User: The target is a tetratricopeptide repeat protein from Synechococcus sp. PCC 7336.

Target sequence: MSDDEYRRKGELAMRLRRNGDYEAAYHLFVELISRFPQKFGMHLMAGDMADKTNRFEEKEKHFKNASRLYPTHEFASVLYFHALLDNGRKSDAILEMKRFYSVGKPNEYRQLIKDLKEGAIKSESSKKFLLQIEDALNTT

Starting nanobody sequence: EVQLVESGGGLVQAGESLRLSCAASGSIFPLDIMGWYRQPPGKQREGVAAIALNGSITYAESVKGRFAISKANAKNTVYLQMNSLRPEDTAVYYCKVKLFTLSYWGQGTQVTVSS

Computed backbone of the complex, before any changes:
Amino acid sequence: MSDDEYRRKGELAMRLRRNGDYEAAYHLFVELISRFPQKFGMHLMAGDMADKTNRFEEKEKHFKNASRLYPTHEFASVLYFHALLDNGRKSDAILEMKRFYSVGKPNEYRQLIKDLKEGAIKSESSKKFLLQIEDALNTT
Amino acid sequence: EVQLVESGGGLVQAGESLRLSCAASGSIFPLDIMGWYRQPPGKQREGVAAIALNGSITYAESVKGRFAISKANAKNTVYLQMNSLRPEDTAVYYCKVKLFTLSYWGQGTQVTVSS
Repeated sequence: MSDDEYRRKGELAMRLRRNGDYEAAYHLFVELISRFPQKFGMHLMAGDMADKTNRFEEKEKHFKNASRLYPTHEFASVLYFHALLDNGRKSDAILEMKRFYSVGKPNEYRQLIKDLKEGAIKSESSKKFLLQIEDALNTT
Repeated sequence: EVQLVESGGGLVQAGESLRLSCAASGSIFPLDIMGWYRQPPGKQREGVAAIALNGSITYAESVKGRFAISKANAKNTVYLQMNSLRPEDTAVYYCKVKLFTLSYWGQGTQVTVSS
């Protein structure tokens, strides 16, 4: 019964997302998280729906939970990093990047840094942020 | 992690057609947006066409009626049919996909339209 309800509601939530009904999809994914809190993918989906519905504090929380459930998953880490930046929490974003560097292969993060170096030519805020990242990553 | 493989570029004469394709791999989630950008020589990169997960399509005004975007969902592949090509369509064409809040770019494929 609970497995059948999970499958049915999960399929409905994915259909609502596909059709652009993000508000309804969000509420279903949040319900599924509350009942099945160890389902890694549900936290990512809830975070995505929170983004699409402008729930920025909830987005950060959902991506944080995904990163904690699967600490070596770079995609989840990068989503959490950007959610922190969206909320003005630069120091916490840098700490998450540093955390991931200690446990995983930083492929997406390396591309992010490369893009930031290209942007630093045009912006002092980007240059300052890049220096903070480089300092954090060089600390033993 | 999404990897993109672009193909279909080349050299053609004005009035001819080309079809670009871009195959996406590496994602277990449906891509939110798939589309095409281009960078003409000496100019900034600009949007050309995009198709959303729900099938909604957007075109740049300069290509409306000449270009058609489509996708094959089973293959995670997006296509750009470019008809009635003009010399001003000459550019490097980039595939772009969006997954959640993240964007991924292809390597680019050259399209050259001679008069």

Model: All structures and binding outcomes here are computational predictions, and none has been measured.

User: In the binder, Pro30 grazes target Met14 and Arg17, while Phe100 rests against target Leu44, Met45, Asp48, Phe75 and Leu79. Which direction does binding move with Pro30Ala and Phe100Tyr?

Model: Sharply downward in the prediction, so the starting design remains the parent sequence. The mutant has no reliable docked position. The added hydroxyl may suit that largely hydrophobic patch poorly, or losing proline may loosen CDR1.

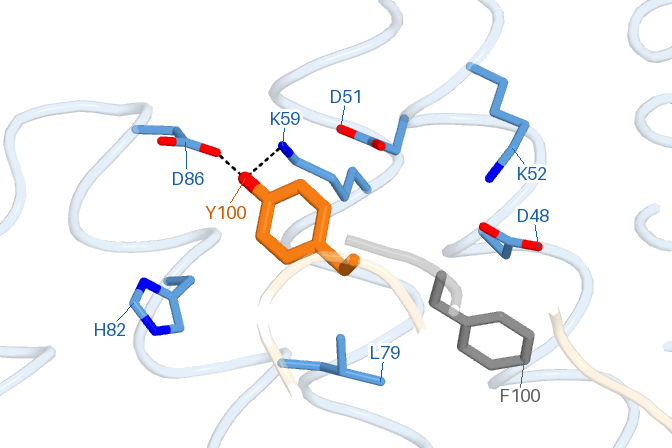
Phe100Tyr near target Asp48, Asp51 and Leu79, with the old side chain gray, the new one orange and target residues blue. In every panel, a dashed line is a polar contact in that particular model; the text goes by what most predictions agree on, which may be fewer bonds.

User: Binder Leu53, in CDR2, lies against target Arg18. Is Leu53Phe beneficial, detrimental or neutral?

Model: It is predicted to be strongly detrimental and is dropped. No convincing complex emerges, perhaps because the rigid ring is too bulky for the space beside target Arg18.

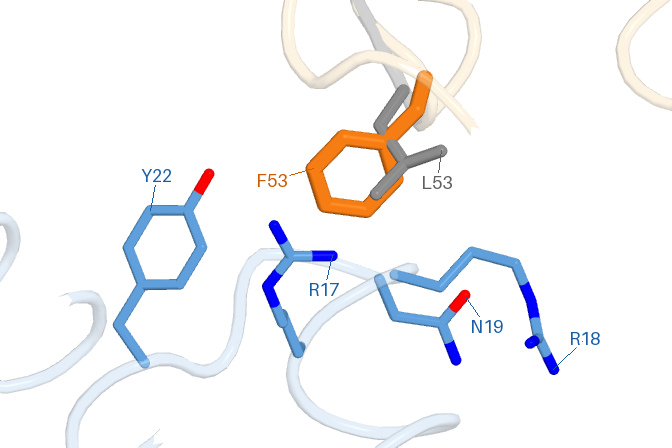
Leu53Phe overlaid on the parent pose, near target Arg17, Arg18 and Asn19.

User: Binder Phe29 touches target Leu44 and Met45, sharing them with binder Phe100. What's the verdict on Phe29Tyr with Phe100Met?

Model: Favorable: predicted binding is stronger, and this becomes the parent sequence. Both new side chains keep their predecessors' partners, so the contacts do not explain the gain, and neither substitution can take sole credit.

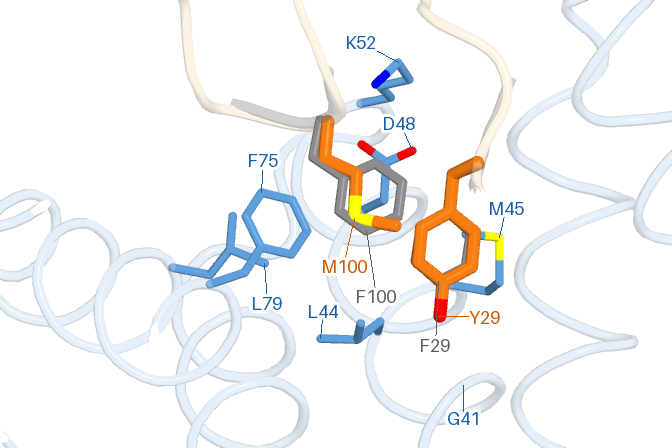
Phe29Tyr and Phe100Met with target Leu44, Met45, Asp48, Phe75 and Leu79.

User: Binder Ser103, in CDR3, has no lasting target contact. Would Ser103Asn bind less well than the parent sequence?

Model: No, it is expected to bind about as well, and serine stays. Asparagine finds no steady partner either, which probably explains the indifference, although a backbone hydrogen bond appears between binder Pro30 and target Arg17.

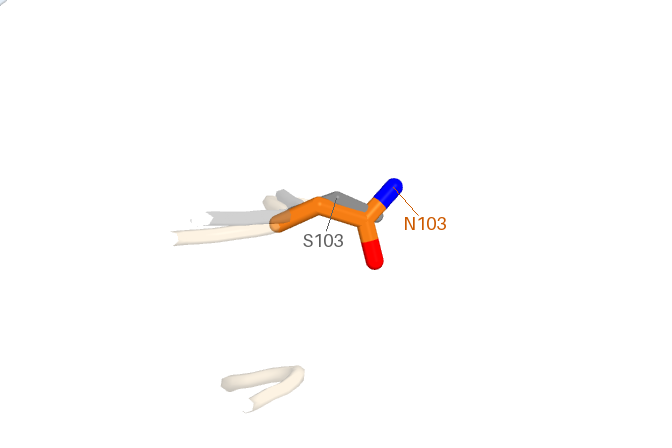
Ser103Asn, with no target residue close enough to draw.

User: Binder Asn54 meets target Asn19, and binder Leu99 meets target Phe75. Which way does binding go with Asn54Ser and Leu99Tyr?

Model: Predicted binding falls steeply, and neither is kept. The binder cannot be placed with confidence. Serine may be too short to reach target Asn19, or tyrosine may crowd target Phe75.

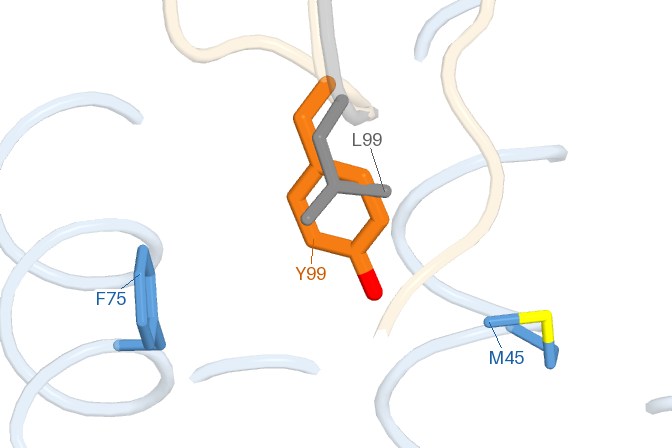
Leu99Tyr with target Met45 and Phe75.

User: Binder Pro30 only brushes target Arg17. Choose one label for Pro30Glu: beneficial, detrimental or neutral.

Model: Beneficial, by prediction, and it joins the parent sequence. Glu30 makes a backbone hydrogen bond to target Arg17 and a salt bridge with target Arg18. The charge pairing is the likelier cause, since that hydrogen bond also appears in the Ser103Asn mutant without a gain.

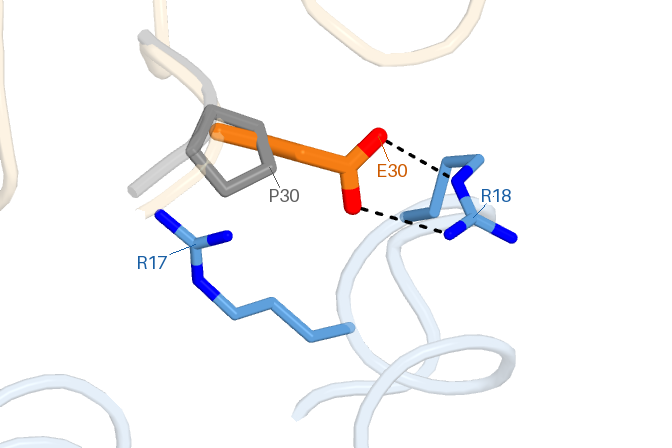
Pro30Glu with target Arg17 and Arg18.

User: What's the verdict on Asn54Leu with Leu99Phe, where the binder touches target Asn19 and Phe75, respectively?

Model: Unfavorable: computed binding is much weaker, with no dependable pose, so the parent sequence stands. Leucine may be a poor partner for polar target Asn19, or a ring may not fit at binder position 99. Both mutants with a ring there also alter Asn54, so the causes remain entangled.

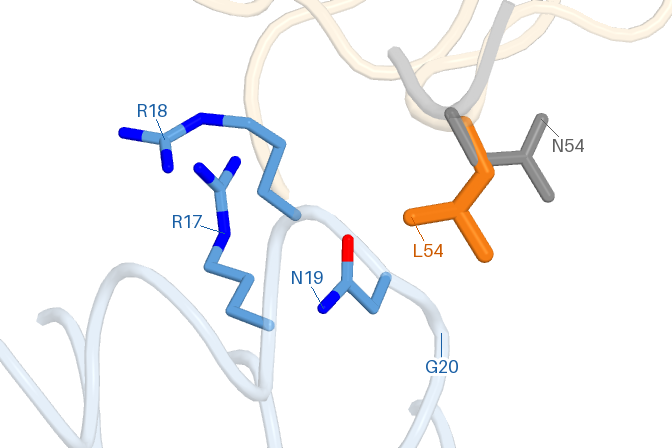
Asn54Leu overlaid on the parent pose, near target Arg18, Asn19 and Gly20.

User: In the binder's CDR3, Met100 contacts target Leu44, Asp48, Phe75 and Leu79, and Thr101 contacts target Asp51. Would Met100Phe with Thr101Asn bind less well?

Model: No, it is predicted to bind better, and both carry forward. Phe100 adds target Met45 to those partners, while Asn101 only skims target Asp51, Leu79 and His82. The ring may fill the patch more fully, but methionine also features in an improved mutant, so Asn101 could matter as much.

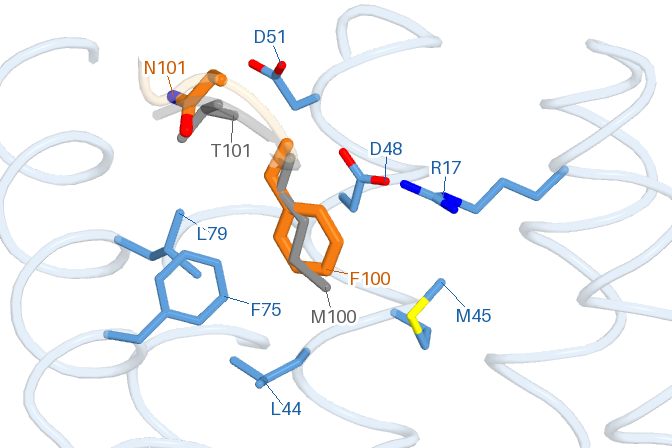
Met100Phe and Thr101Asn with target Leu44, Met45, Asp51, Phe75 and Leu79.

User: Binder Tyr29 sits on target Leu44 and Met45, and binder Leu53 on target Arg18. Which direction does binding move with Tyr29Met and Leu53Asp?

Model: Far downward, as modelled, and the pair is discarded. No clear binding mode remains. Aspartate could in principle pair with arginine, but losing leucine's nonpolar packing, the tyrosine ring or both may cost more.

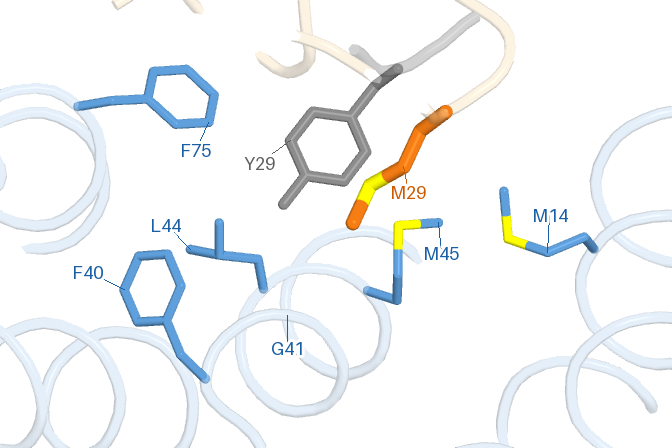
Tyr29Met with target Leu44, Met45 and Phe75.

User: Binder Ile28 has no steady partner, while Glu30 engages target Arg17 and Arg18. Is Ile28Thr with Glu30Pro beneficial, detrimental or neutral?

Model: Detrimental in the prediction, so neither stays. Thr28 also lacks a steady contact, Pro30 leans on target Met14, and binder Phe100 picks up target Phe63. That packing apparently cannot replace the lost salt bridge and hydrogen bond, though Thr28 may share the blame.

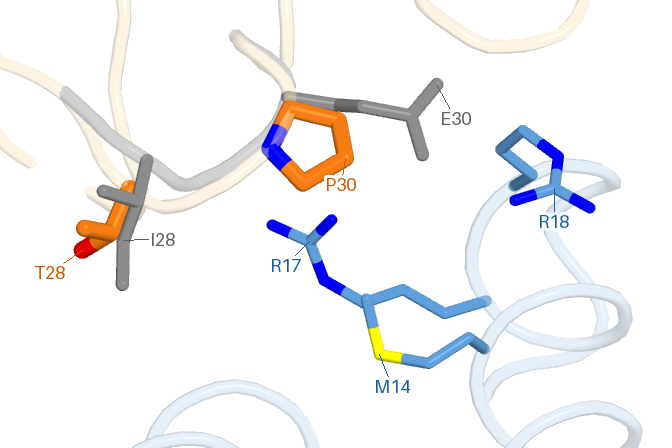
Ile28Thr and Glu30Pro with target Met14, Arg17 and Arg18.

User: Binder Tyr104 lies against target Glu108 and hydrogen-bonds to it, while binder Glu30 holds target Arg17 and Arg18. What's the verdict on Glu30Ser with Tyr104Ser?

Model: Unfavorable: far weaker predicted binding, and both are rejected. The mutant has no trustworthy pose. Short, neutral serines probably give up polar anchors in both CDR1 and CDR3.

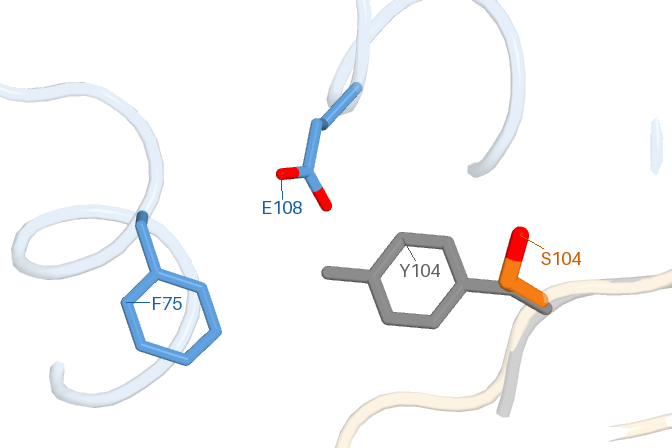
Tyr104Ser overlaid on the parent pose, near target Phe75 and Glu108.

User: Binder Ile33, in CDR1, makes no stable target contact. Would Ile33Val bind less well than the parent sequence?

Model: No, about as well by prediction, and isoleucine is retained. Valine does not engage the target either, so trimming one carbon likely leaves the interface undisturbed.

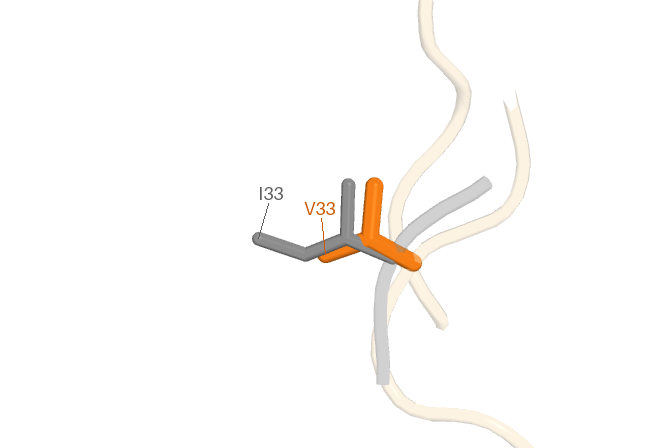
Ile33Val, with no target residue near enough to show.

User: Which way does binding move with Tyr29Met alone, replacing the ring that rests on target Leu44 and Met45?

Model: Downward in the prediction, so tyrosine stays. Met29 trades those partners for target Phe75. Phenylalanine and tyrosine both reach target Leu44 and Met45, suggesting that a ring covers this surface better than a flexible chain.

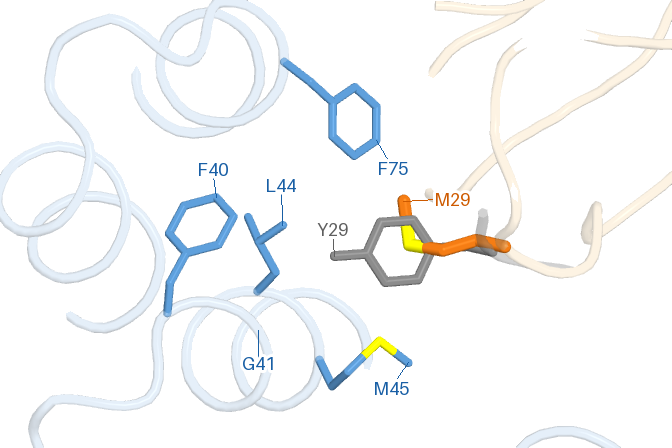
Tyr29Met with target Phe40, Gly41, Leu44, Met45 and Phe75.

User: Binder Tyr29 and Phe100 both cover the patch around target Leu44 and Met45. Which label fits Tyr29Gly with Phe100His: beneficial, detrimental or neutral?

Model: Severely detrimental, as computed, and neither is adopted. No credible complex forms. Glycine removes one ring and histidine makes the other smaller and more polar, probably stripping away much of the hydrophobic contact.

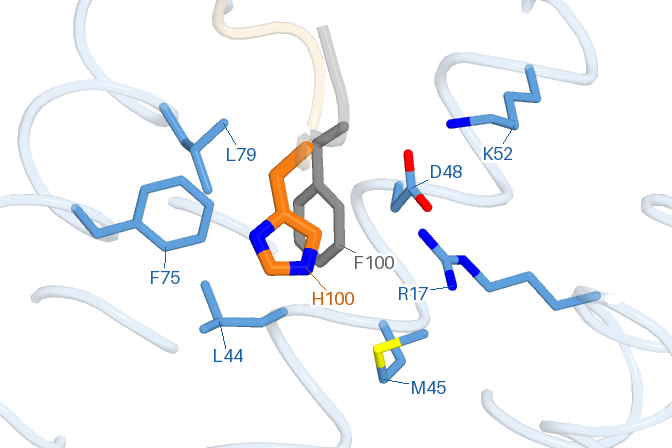
Phe100His overlaid on the parent pose, near target Leu44, Met45, Phe75 and Leu79.

User: Binder Asp32 forms salt bridges with target Arg17 and Lys52, though it sits near the like charge of target Asp48. Binder Leu99 touches target Phe75. What's the verdict on Asp32Tyr with Leu99Met?

Model: Unfavorable: binding is expected to be much weaker, and the parent sequence is unchanged. The binder's placement becomes uncertain. Losing the salt bridges plausibly outweighs any relief from repulsion, although methionine's effect cannot be separated.

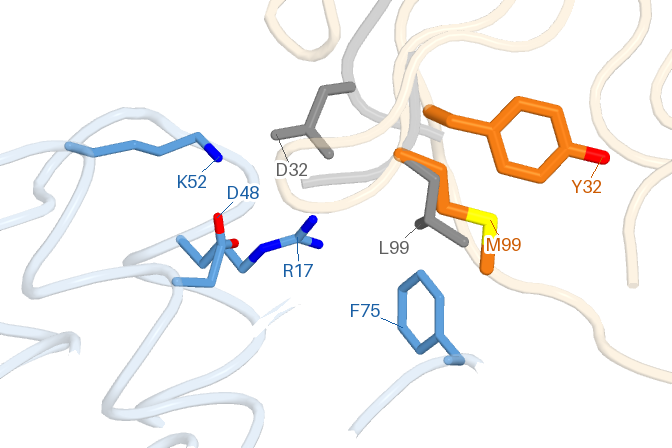
Asp32Tyr and Leu99Met overlaid on the parent pose, near target Arg17, Asp48, Lys52 and Phe75.

User: Binder Tyr29 contacts target Leu44 and Met45, and binder Tyr104 contacts target Glu108. Would Tyr29Met with Tyr104Met bind less well?

Model: Yes, far less well by prediction, with no settled pose, so both tyrosines stay. The drop exceeds that of Tyr29Met alone, suggesting that Tyr104 contributes through its ring, its hydrogen bond or both.

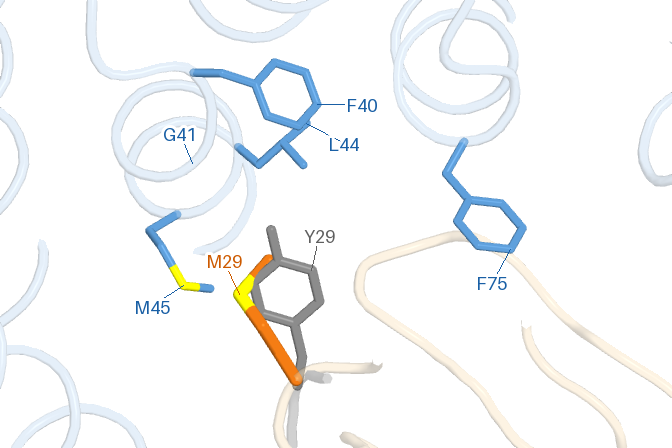
Tyr29Met beside target Phe40, Leu44, Met45 and Phe75.

User: Binder Leu53 touches target Arg18, and binder Leu102 nestles among target Phe75, Val78, Leu79 and His82. Which direction does binding move with Leu53Tyr and Leu102His?

Model: Steeply downward in the model, and the pair is dropped. No reliable arrangement is found. Tyrosine may be too bulky, as phenylalanine seems to be at that position, and histidine may be too polar for its mostly hydrophobic surroundings.

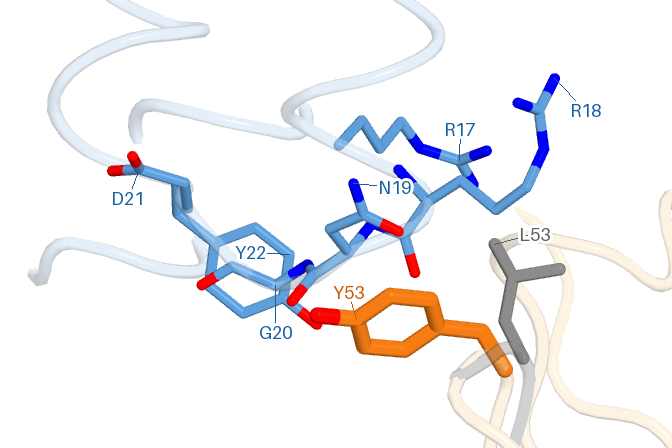
Leu53Tyr overlaid on the parent pose, near target Arg18, Asn19 and Tyr22.

User: Which design is best overall, and what does this target want from a binder?

Model: The best carries Phe29Tyr, Pro30Glu and Thr101Asn, with Phe100 restored. It has a confidently modelled interface and is predicted to bind far better than the start.

Final sequence: EVQLVESGGGLVQAGESLRLSCAASGSIYELDIMGWYRQPPGKQREGVAAIALNGSITYAESVKGRFAISKANAKNTVYLQMNSLRPEDTAVYYCKVKLFNLSYWGQGTQVTVSS

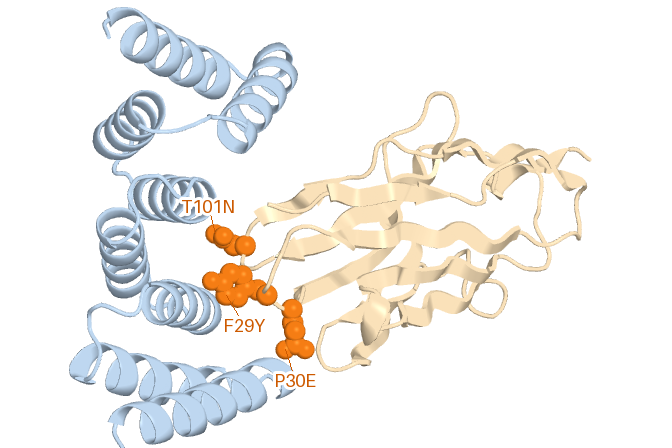
The final complex, with the target pale blue, the binder pale orange and side chains that differ from the start as orange spheres.

The predictions favor hydrophobic cover for target Leu44, Met45, Phe75 and Leu79. The binder supplies it with an aromatic ring at position 29, a large nonpolar side chain at 100, and leucines at 99 and 102. They also favor acidic binder residues facing the target's positive charges: Glu30 for target Arg18, and Asp32 for target Arg17 and Lys52. Binder Tyr104 hydrogen-bonds to target Glu108, while binder Leu53 and Asn54 fit against target Arg18 and Asn19.

The clearest evidence concerns binder positions 29, 30 and 53, each changed alone; the other preferences rest on paired substitutions. Conservative changes at 33 and 103 make little predicted difference. The models argue against putting a ring at 53, removing the ring at 29 or giving up Glu30 and, more tentatively, against rings at 99, polar groups at 100 or 102, and losing Asp32 or Tyr104.